Shaping an antibody Fv against a plasmid stabilization protein

The starting design is an antibody Fv whose loops sit against the helices, the first strand and an acidic loop of a plasmid stabilization system protein from Hyphomicrobiales. All structures and binding outcomes here come from computational prediction, not laboratory measurement.

Target sequence: MIRFTPEAATELEDVLRYLAAHSPEGARNVGARIRQVLSNLSEYPLTGMRTSLEPMRRVAVTPYPYLIFYLPGDDEIIVVGIRHAARDPSSMPDQL

Starting design: VH: QVQLVQSGAEVKKPGASVKVSCKASGYTFTSSYIHWVRQAPGQGLEWMGRINARNGVTKYAPRLQDRVTMTRDTSTSTVYMELSSLRSEDTAVYYCARSKIGVSPTIDYWGQGTTVTVSS VL: DVVMTQSPLSLPVTLGQPASISCKSSQSLNFPGLYDNLNWFQQRPGQSPRRLIYEASNRSSGVPDRFSGSGSGTDFTLKISRVEAEDVGVYYCMQLLHSPGTFGQGTRLEIK

Structure prediction before any mutation:
């Protein structure tokens, strides 16, 4: 089961809306990839990289330049942030 | 091919318990949730809860959480639902149903149903 | 709990004519920016339910193309373009996005 914080839900919608304004097909492709990544986390919650803010983890939306930040759990994954990797390459370590 | 095969019909008295089994085959048992849904005679469908077949973690409908227990046995690919302190209004057909673990939870396969009759 | 409200609850239809069933949820079923968690099930007399539609508009494998789903957010519709005799039964909408999972009351489709 996956839930979003209000902030993360807004971030996801903003990312997809921004992409759609530039390329509707690009937005669909990125959305489909995010969905695949989130589905994998639902089954294997510990596959993301650890961050300095335990228990938070992050996962890349390869090949696209996005990172998903989440809290793993036995039944639920909580998505807490979505960031464009190129804009903020240190988006987690400096936020301690 | 996915199959969910449930145990046979049960007749119980008020105050008793019932335990219904659901044996899964044709897919990776530990990659799914098993849901339980019941239907009283002539009535609609009521979601009772689910169990994660991989780790055994459960989520129950709040109205039933004091009386329902779900367990699984990965060695036999079987889920069990036990409902205690039975009342006449618990008379229903009980279904097990599968959803894959993932971002888009949806029930895609159903068992044949198990009739439970609670009568004095 | 998310309340799922179907209308009509009883739907007599002439063979070969279209049918439409509404489902409204008390909370948004939108999974942020990706899809709506709205499912449609058919239960024929004496049978287990079977899934017709998932994610509001995706038809399940083996479901005839005369069935279609539409809608978003809180308002959803199941349509049957031409009702056939085998379509008799009860139709339920359902959501699993919010806990507990909840069903609509059901719509009984009958042939006039």
């Amino acid at each position: 089961m996956i839930r979003f914080t209000p902030e993360a839900a807004t971030e996801l919608e903003d990312v997809l809306r921004y992409l759609a304004a530039h390329s509707p097909e690009g937005a669909r492709n990125v959305g489909a990839r995010i969905r695949q990544v989130l589905s994998n986390l639902s089954e294997y919650p510990l596959t993301g990289m650890r961050t300095s803010l335990e228990p938070m983890r992050r996962v890349a939306v390869t090949p696209y330049p996005y990172l998903i930040f989440y809290l793993p759990g036995d039944d639920e994954i909580i998505v807490v942030g979505i960031r464009h990797a190129a804009r903020d390459p240190s988006s987690m370590p400096d936020q301690l | 091919q996915v199959q969910l095969v449930q145990s046979g019909a049960e007749v119980k008295k008020p105050g008793a318990s019932v335990k219904v089994s659901c044996k899964a085959s044709g897919y990776t048992f530990t990659s799914s949730y098993i849901h339980w849904v019941r239907q009283a005679p002539g009535q609609g469908l009521e979601w009772m809860g689910r169990i994660n077949a991989r780790n055994g973690v459960t989520k129950y409908a709040p109205r039933l959480q004091d009386r329902v227990t779900m367990t699984r046995d990965t060695s036999t690919s079987t889920v069990y639902m036990e409902l205690s302190s039975l009342r006449s209004e618990d008379t229903a057909v009980y279904y097990c149903a599968r959803s894959k673990i993932g971002v888009s939870p949806t029930i895609d396969y159903w068992g044949q149903g198990t009739t439970v009759t609670v009568s004095s | 709990d998310v309340v799922m409200t179907q209308s009509p609850l009883s739907l007599p239809v002439t063979l070969g004519q279209p049918a439409s069933i509404s489902c409204k949820s008390s909370q948004s079923l939108n999974f942020p920016g990706l899809y709506d968690n709205l499912n449609w099930f058919q239960q024929r007399p004496g049978q287990s339910p079977r899934r017709l539609i998932y994610e509001a508009s995706n038809r399940s494998s083996g479901v005839p193309d005369r069935f279609s789903g539409s809608g978003s957010g809180t308002d959803f519709t199941l349509k049957i373009s031409r009702v056939e005799a085998e379509d008799v039964g009860v139709y339920y909408c359902m959501q699993l996005l919010h806990s507990p999972g909840t069903f609509g009351q059901g719509t009984r489709l009958e042939i006039k």

Binder residues are marked HC (heavy chain) or LC (light chain), and numbering runs sequentially along each chain. The template is the best design so far.

HC Val103, in CDR-H3, rests against target Ile2, Arg35, Leu38 and Ser39. In CDR-L1, LC Phe31, Pro32 and Leu34 cover a nonpolar patch that includes target Ile2, Phe4, Ala9 and Leu12. Salt bridges join HC Arg50 to target Asp75 and LC Glu55 to target Arg35.

Trial 1. Problem: What happens with HC G102L + LC G33N + LC E55Q? Solution: The variant greatly underperforms the template in silico and has no reliable placement on the target. HC Gly102 originally grazes target Ser39 and Ser42, and LC Gly33 grazes target Glu13 and Leu16. Replacing these glycines may crowd the loops, while neutral LC Gln55 cannot form a salt bridge with target Arg35. The three effects cannot be separated.

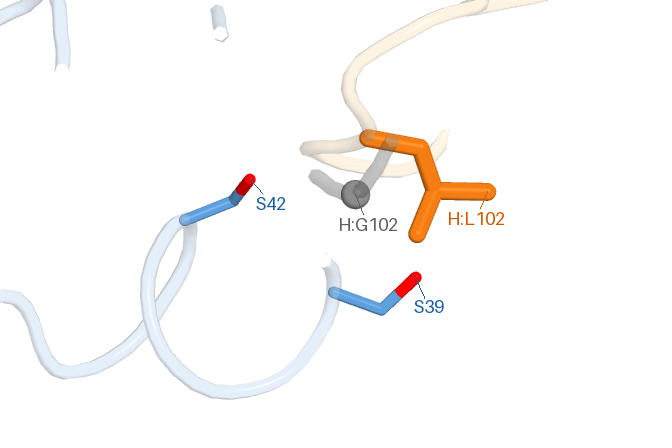
HC G102L, overlaid on the earlier pose near target Ser39 and Ser42, with the old side chain gray, the new one orange and target residues blue. Only one of the repeated predictions is pictured each time, with dashes for its possible hydrogen bonds; the discussion ignores those that don't recur across predictions.

Trial 2. Problem: How does HC S31Y, in CDR-H1, fare? Solution: The modelled interaction gets much weaker. The serine hydrogen-bonds to target Glu43, whereas the tyrosine variant finds no dependable pose. Its rigid ring may be unable to put a hydroxyl where this acidic partner needs it.

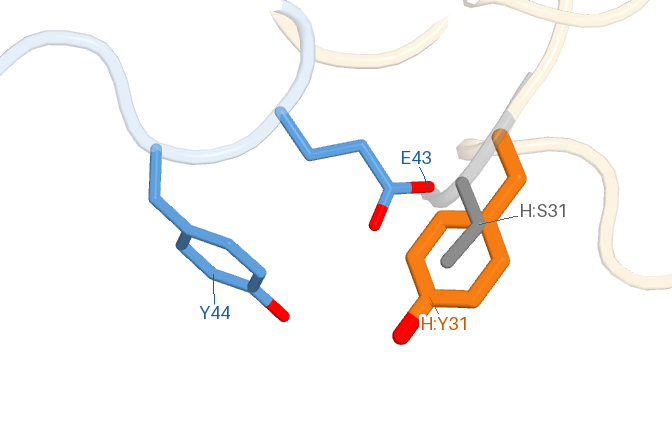
HC S31Y beside target Glu43 and Tyr44.

Trial 3. Problem: What does LC L34V do in CDR-L1? Solution: It underperforms by a wide margin in silico. Leucine lies against target Leu12 and Gly31, and with valine the binding geometry becomes uncertain. Both are hydrophobic, so leucine's reach and shape probably matter.

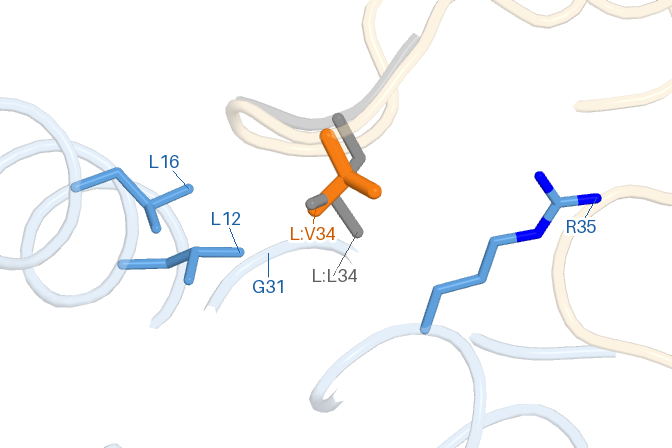
LC L34V with target Leu12, Leu16, Gly31 and Arg35.

Trial 4. Problem: What about LC P32F, in the same loop? Solution: The modelled interaction weakens sharply. Proline nestles against target Phe4 and Ala9, but the variant cannot be placed with confidence. A phenyl ring is plausibly too large for that space.

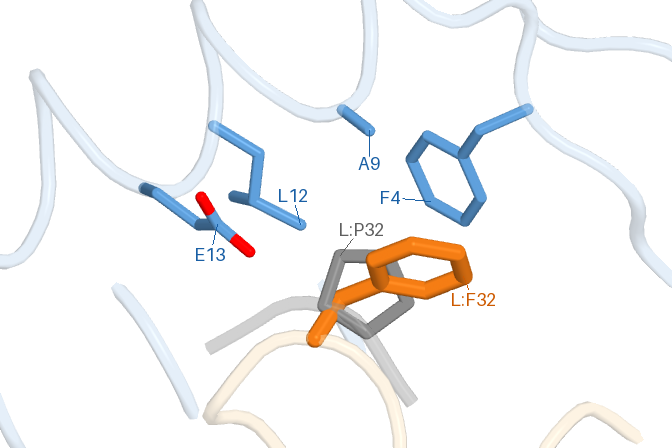
LC P32F near target Phe4, Ala9, Leu12 and Glu13.

Trial 5. Problem: How does LC P32A compare? Solution: It outperforms the template in silico and replaces it. Alanine keeps proline's contacts with target Phe4 and Ala9, while LC Leu34 shifts from target Gly31 to target Ile34. A small residue without proline's backbone constraint may let the loop settle more comfortably.

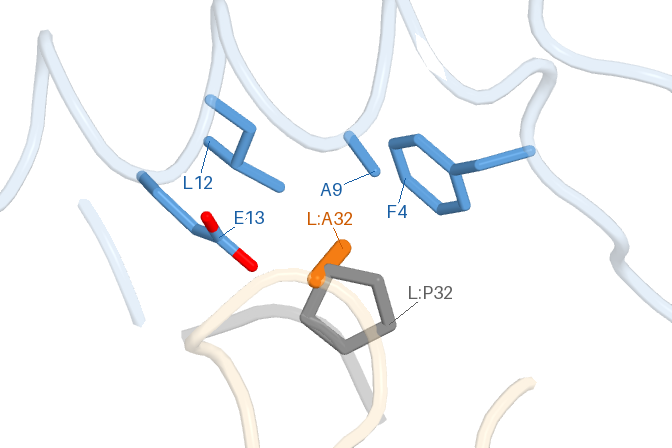
LC P32A near target Phe4, Ala9, Leu12 and Glu13.

Trial 6. Problem: What follows from HC N55R, in CDR-H2? Solution: The modelled interaction gets stronger, and the mutation is kept. Like asparagine, arginine hydrogen-bonds to the backbone of target Asp74, which HC Val57 now also touches. No new salt bridge appears, but positive charge may suit this acidic loop.

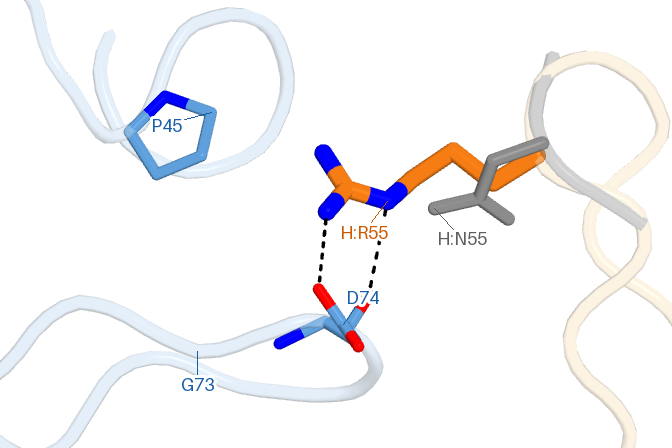
HC N55R with target Pro45, Gly73 and Asp74.

Trial 7. Problem: What is the effect of LC F31Y, in CDR-L1? Solution: In silico, it falls far below the template. Tyrosine retains the packing against target Ile2 and Phe4 and adds a hydrogen bond to the Ile2 backbone. HC Lys59 gains a salt bridge to target Glu76, but HC Val103 loses target Ile2. Burying a hydroxyl here may cost more than its hydrogen bond repays.

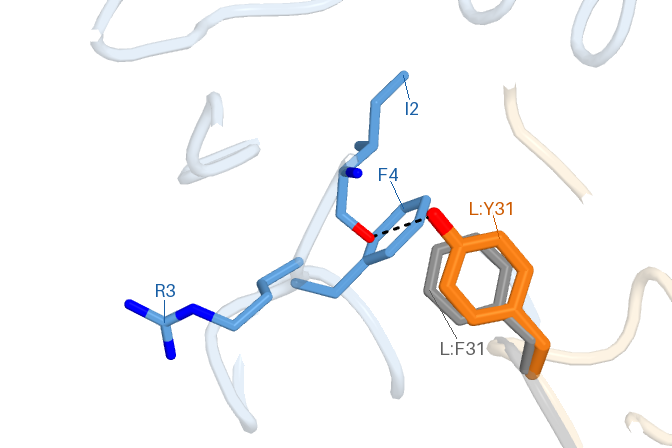
LC F31Y beside target Ile2, Arg3 and Phe4.

Trial 8. Problem: How does the pair HC S31R + HC R54K fare? Solution: It outperforms in silico and becomes the template. The salt bridge to target Glu43 changes hands: HC Arg31 forms one in place of serine's hydrogen bond, while HC Lys54 gives up arginine's and only brushes target Glu43 and Tyr44. LC Leu34 regains target Gly31, and HC Val103 loses target Ile2. The new bridge may be better placed, though neither mutation is tested alone.

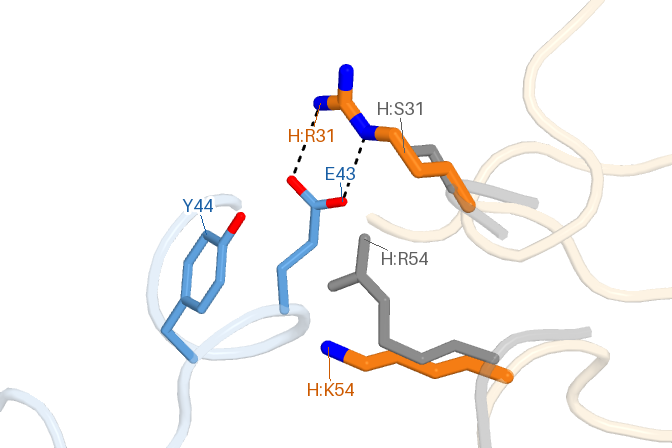
HC S31R + HC R54K around target Glu43 and Tyr44.

Trial 9. Problem: What does LC F31Y do on this template? Solution: The modelled interaction again gets much weaker. The ring moves from target Ile2 and Phe4 to Arg3 and Phe4, hydrogen-bonding to the latter's backbone. LC Leu34 loses target Gly31 and Arg35, and HC Val103 loses its backbone hydrogen bond to target Ser39. New bonds from HC Tyr33 and Asn52 to target Asp75 apparently do not compensate.

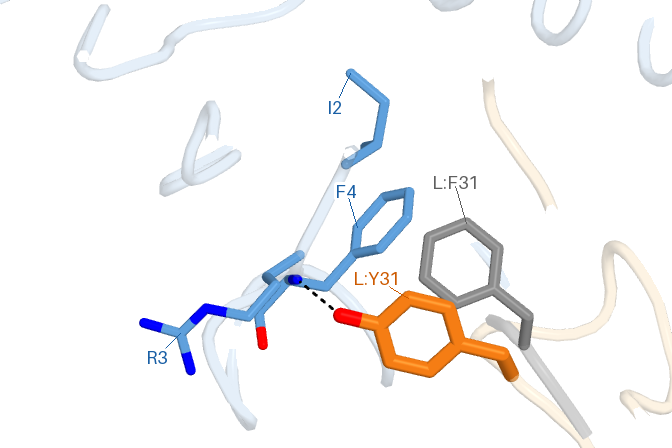
LC F31Y with target Ile2, Arg3 and Phe4.

Trial 10. Problem: What comes of HC I101T, in CDR-H3? Solution: The variant underperforms in silico. Isoleucine presses against target Ser42, which the smaller, more polar threonine hardly reaches. The hydrogen bond from HC Val103 to target Ser39 also disappears, suggesting a looser loop despite added bonds to target Asp75 elsewhere.

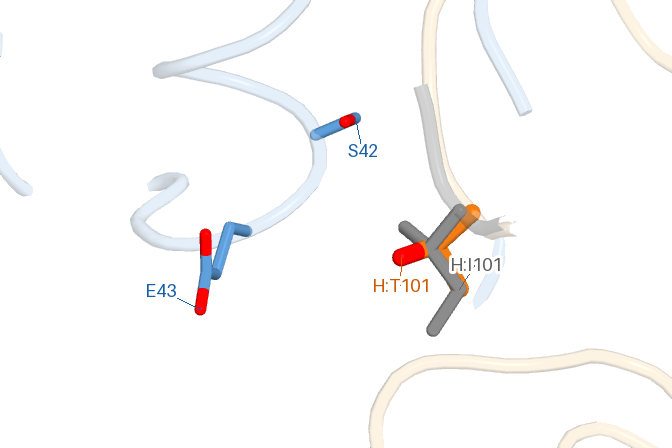
HC I101T near target Ser42 and Glu43.

Trial 11. Problem: How do HC A53L + HC V103I + LC F31Y behave together? Solution: A much weaker modelled interaction results. HC position 53 makes no lasting target contact before or after. HC Ile103 keeps valine's packing against target Arg35 and Leu38 but lacks the bond to Ser39. LC Tyr31 trades packing against target Ile2 for a backbone hydrogen bond, and its earlier results make it the likeliest cause.

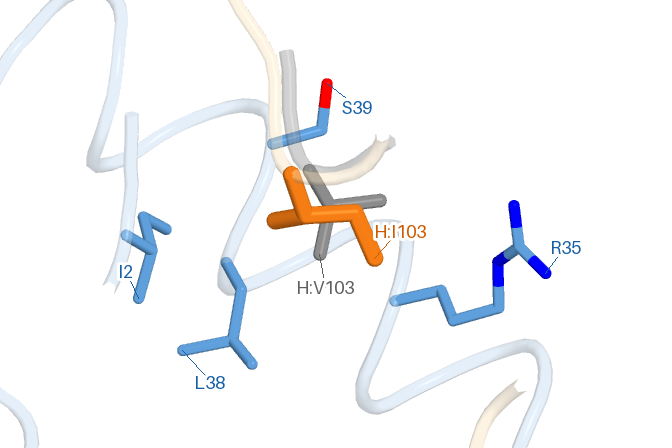
HC V103I among target Ile2, Arg35, Leu38 and Ser39.

Trial 12. Problem: What about HC V103I + HC P105L + LC N30S? Solution: This combination outperforms the template in silico, and all three mutations carry forward. HC Ile103 keeps valine's contacts and also reaches target Ile2, perhaps through its extra carbon. HC Leu105 lies against target Met1 as proline does, and LC Ser30, like asparagine, only skims target Glu13. HC Tyr33 and Asn52 gain hydrogen bonds to target Asp75. Fuller hydrophobic packing may help, but no single mutation can take the credit.

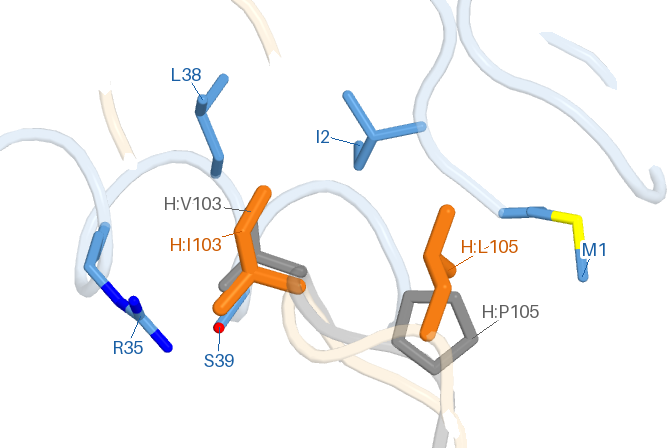
HC V103I + HC P105L with target Met1, Ile2, Arg35, Leu38 and Ser39.

Trial 13. Problem: What does LC L96W do in CDR-L3? Solution: The modelled interaction is essentially unchanged, so the template stays. Tryptophan reaches target Met1, whereas leucine has no consistent partner. Meanwhile, HC Ile103 exchanges its hydrogen bond to target Ser39 for simple packing, and the changes may cancel.

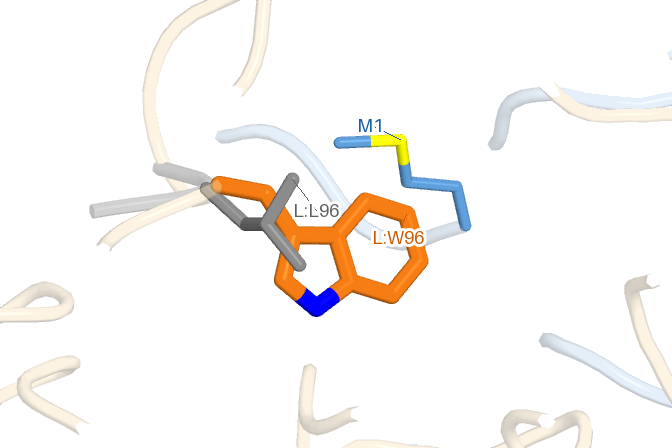
LC L96W beside target Met1.

Trial 14. Problem: What results from LC F31L + LC L34K + LC L97D? Solution: The variant underperforms heavily in silico, with no trustworthy pose. It removes the ring lying against target Ile2 and Phe4 and puts a charge where leucine meets target Leu12, Gly31, Ile34 and Arg35. LC Leu97 makes only glancing contact with target Arg3, so the CDR-L1 mutations seem the likelier causes.

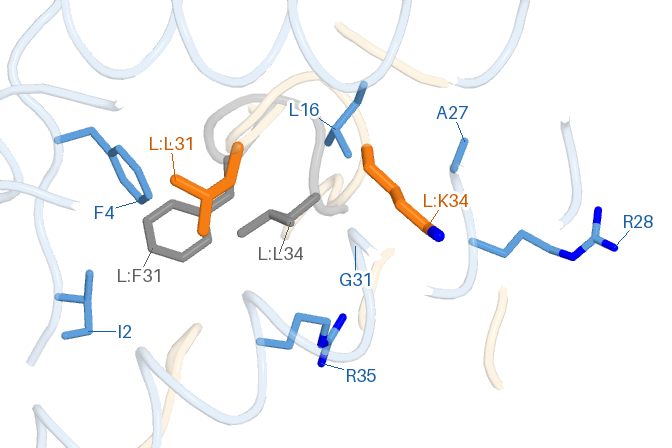
LC F31L + LC L34K, overlaid on the earlier pose, with target Ile2, Phe4, Leu16, Gly31 and Arg35.

Trial 15. Problem: How does HC K59G + LC F31Y + LC L34G compare? Solution: The modelled interaction gets far weaker, and no convincing complex emerges. The glycines remove both the side chain that bridges to target Glu76 and the leucine that lies against the target helices. Either loss could add to the penalty already seen for LC Tyr31.

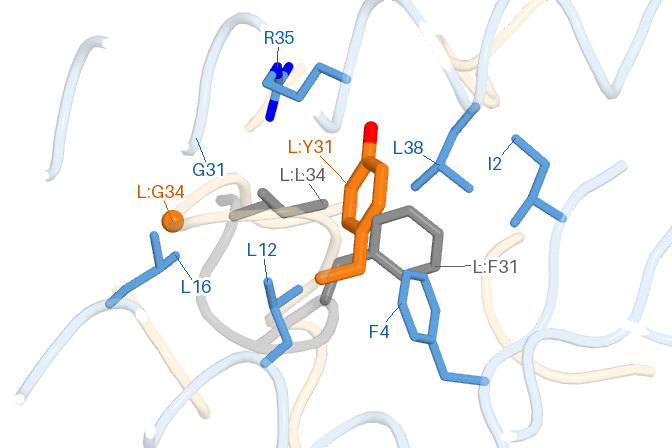
LC F31Y + LC L34G with target Ile2, Phe4, Leu12, Gly31 and Arg35.

The best design is the template from trial 12, which far outperforms the start in silico and has a confidently predicted interface. It carries HC S31R + R54K + N55R + V103I + P105L and LC N30S + P32A.

Final design: VH: QVQLVQSGAEVKKPGASVKVSCKASGYTFTRSYIHWVRQAPGQGLEWMGRINAKRGVTKYAPRLQDRVTMTRDTSTSTVYMELSSLRSEDTAVYYCARSKIGISLTIDYWGQGTTVTVSS VL: DVVMTQSPLSLPVTLGQPASISCKSSQSLSFAGLYDNLNWFQQRPGQSPRRLIYEASNRSSGVPDRFSGSGSGTDFTLKISRVEAEDVGVYYCMQLLHSPGTFGQGTRLEIK

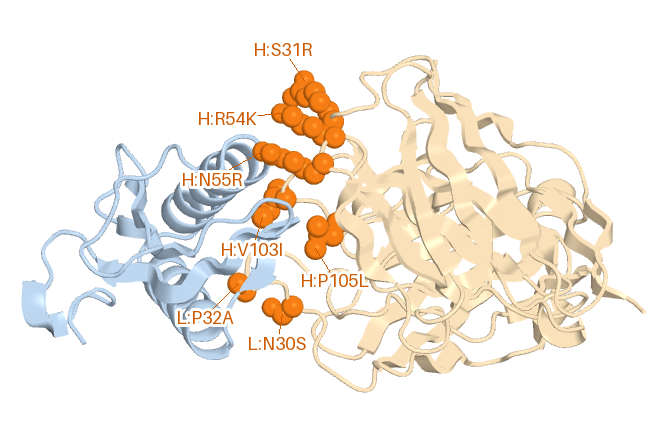
The whole final complex, with the target pale blue, the binder pale orange and side chains that differ from the start as orange spheres.

For this target, the predictions favor closely fitted nonpolar side chains along the first strand and the helices. In CDR-L1, that means LC Phe31 against target Ile2 and Phe4, a small alanine at LC 32, and the full reach of LC Leu34. In CDR-H3, it means HC Ile101 against target Ser42, HC Ile103 against target Ile2, Arg35 and Leu38, and HC Leu105 against target Met1, the last two supported only as part of a combination.

Around that core, they favor complementary charge: HC Arg31 at target Glu43, HC Arg50, Arg55 and Lys59 near target Asp74 to Glu76, and LC Glu55 at target Arg35. HC Tyr33 and Asn52 add hydrogen bonds to target Asp75. The predictions disfavor tyrosine at position 31 of either binder chain, a bulky ring at LC 32, a shorter side chain at LC 34 and threonine at HC 101. An extra hydrogen bond alone does not ensure stronger predicted binding, especially when nearby packing is lost.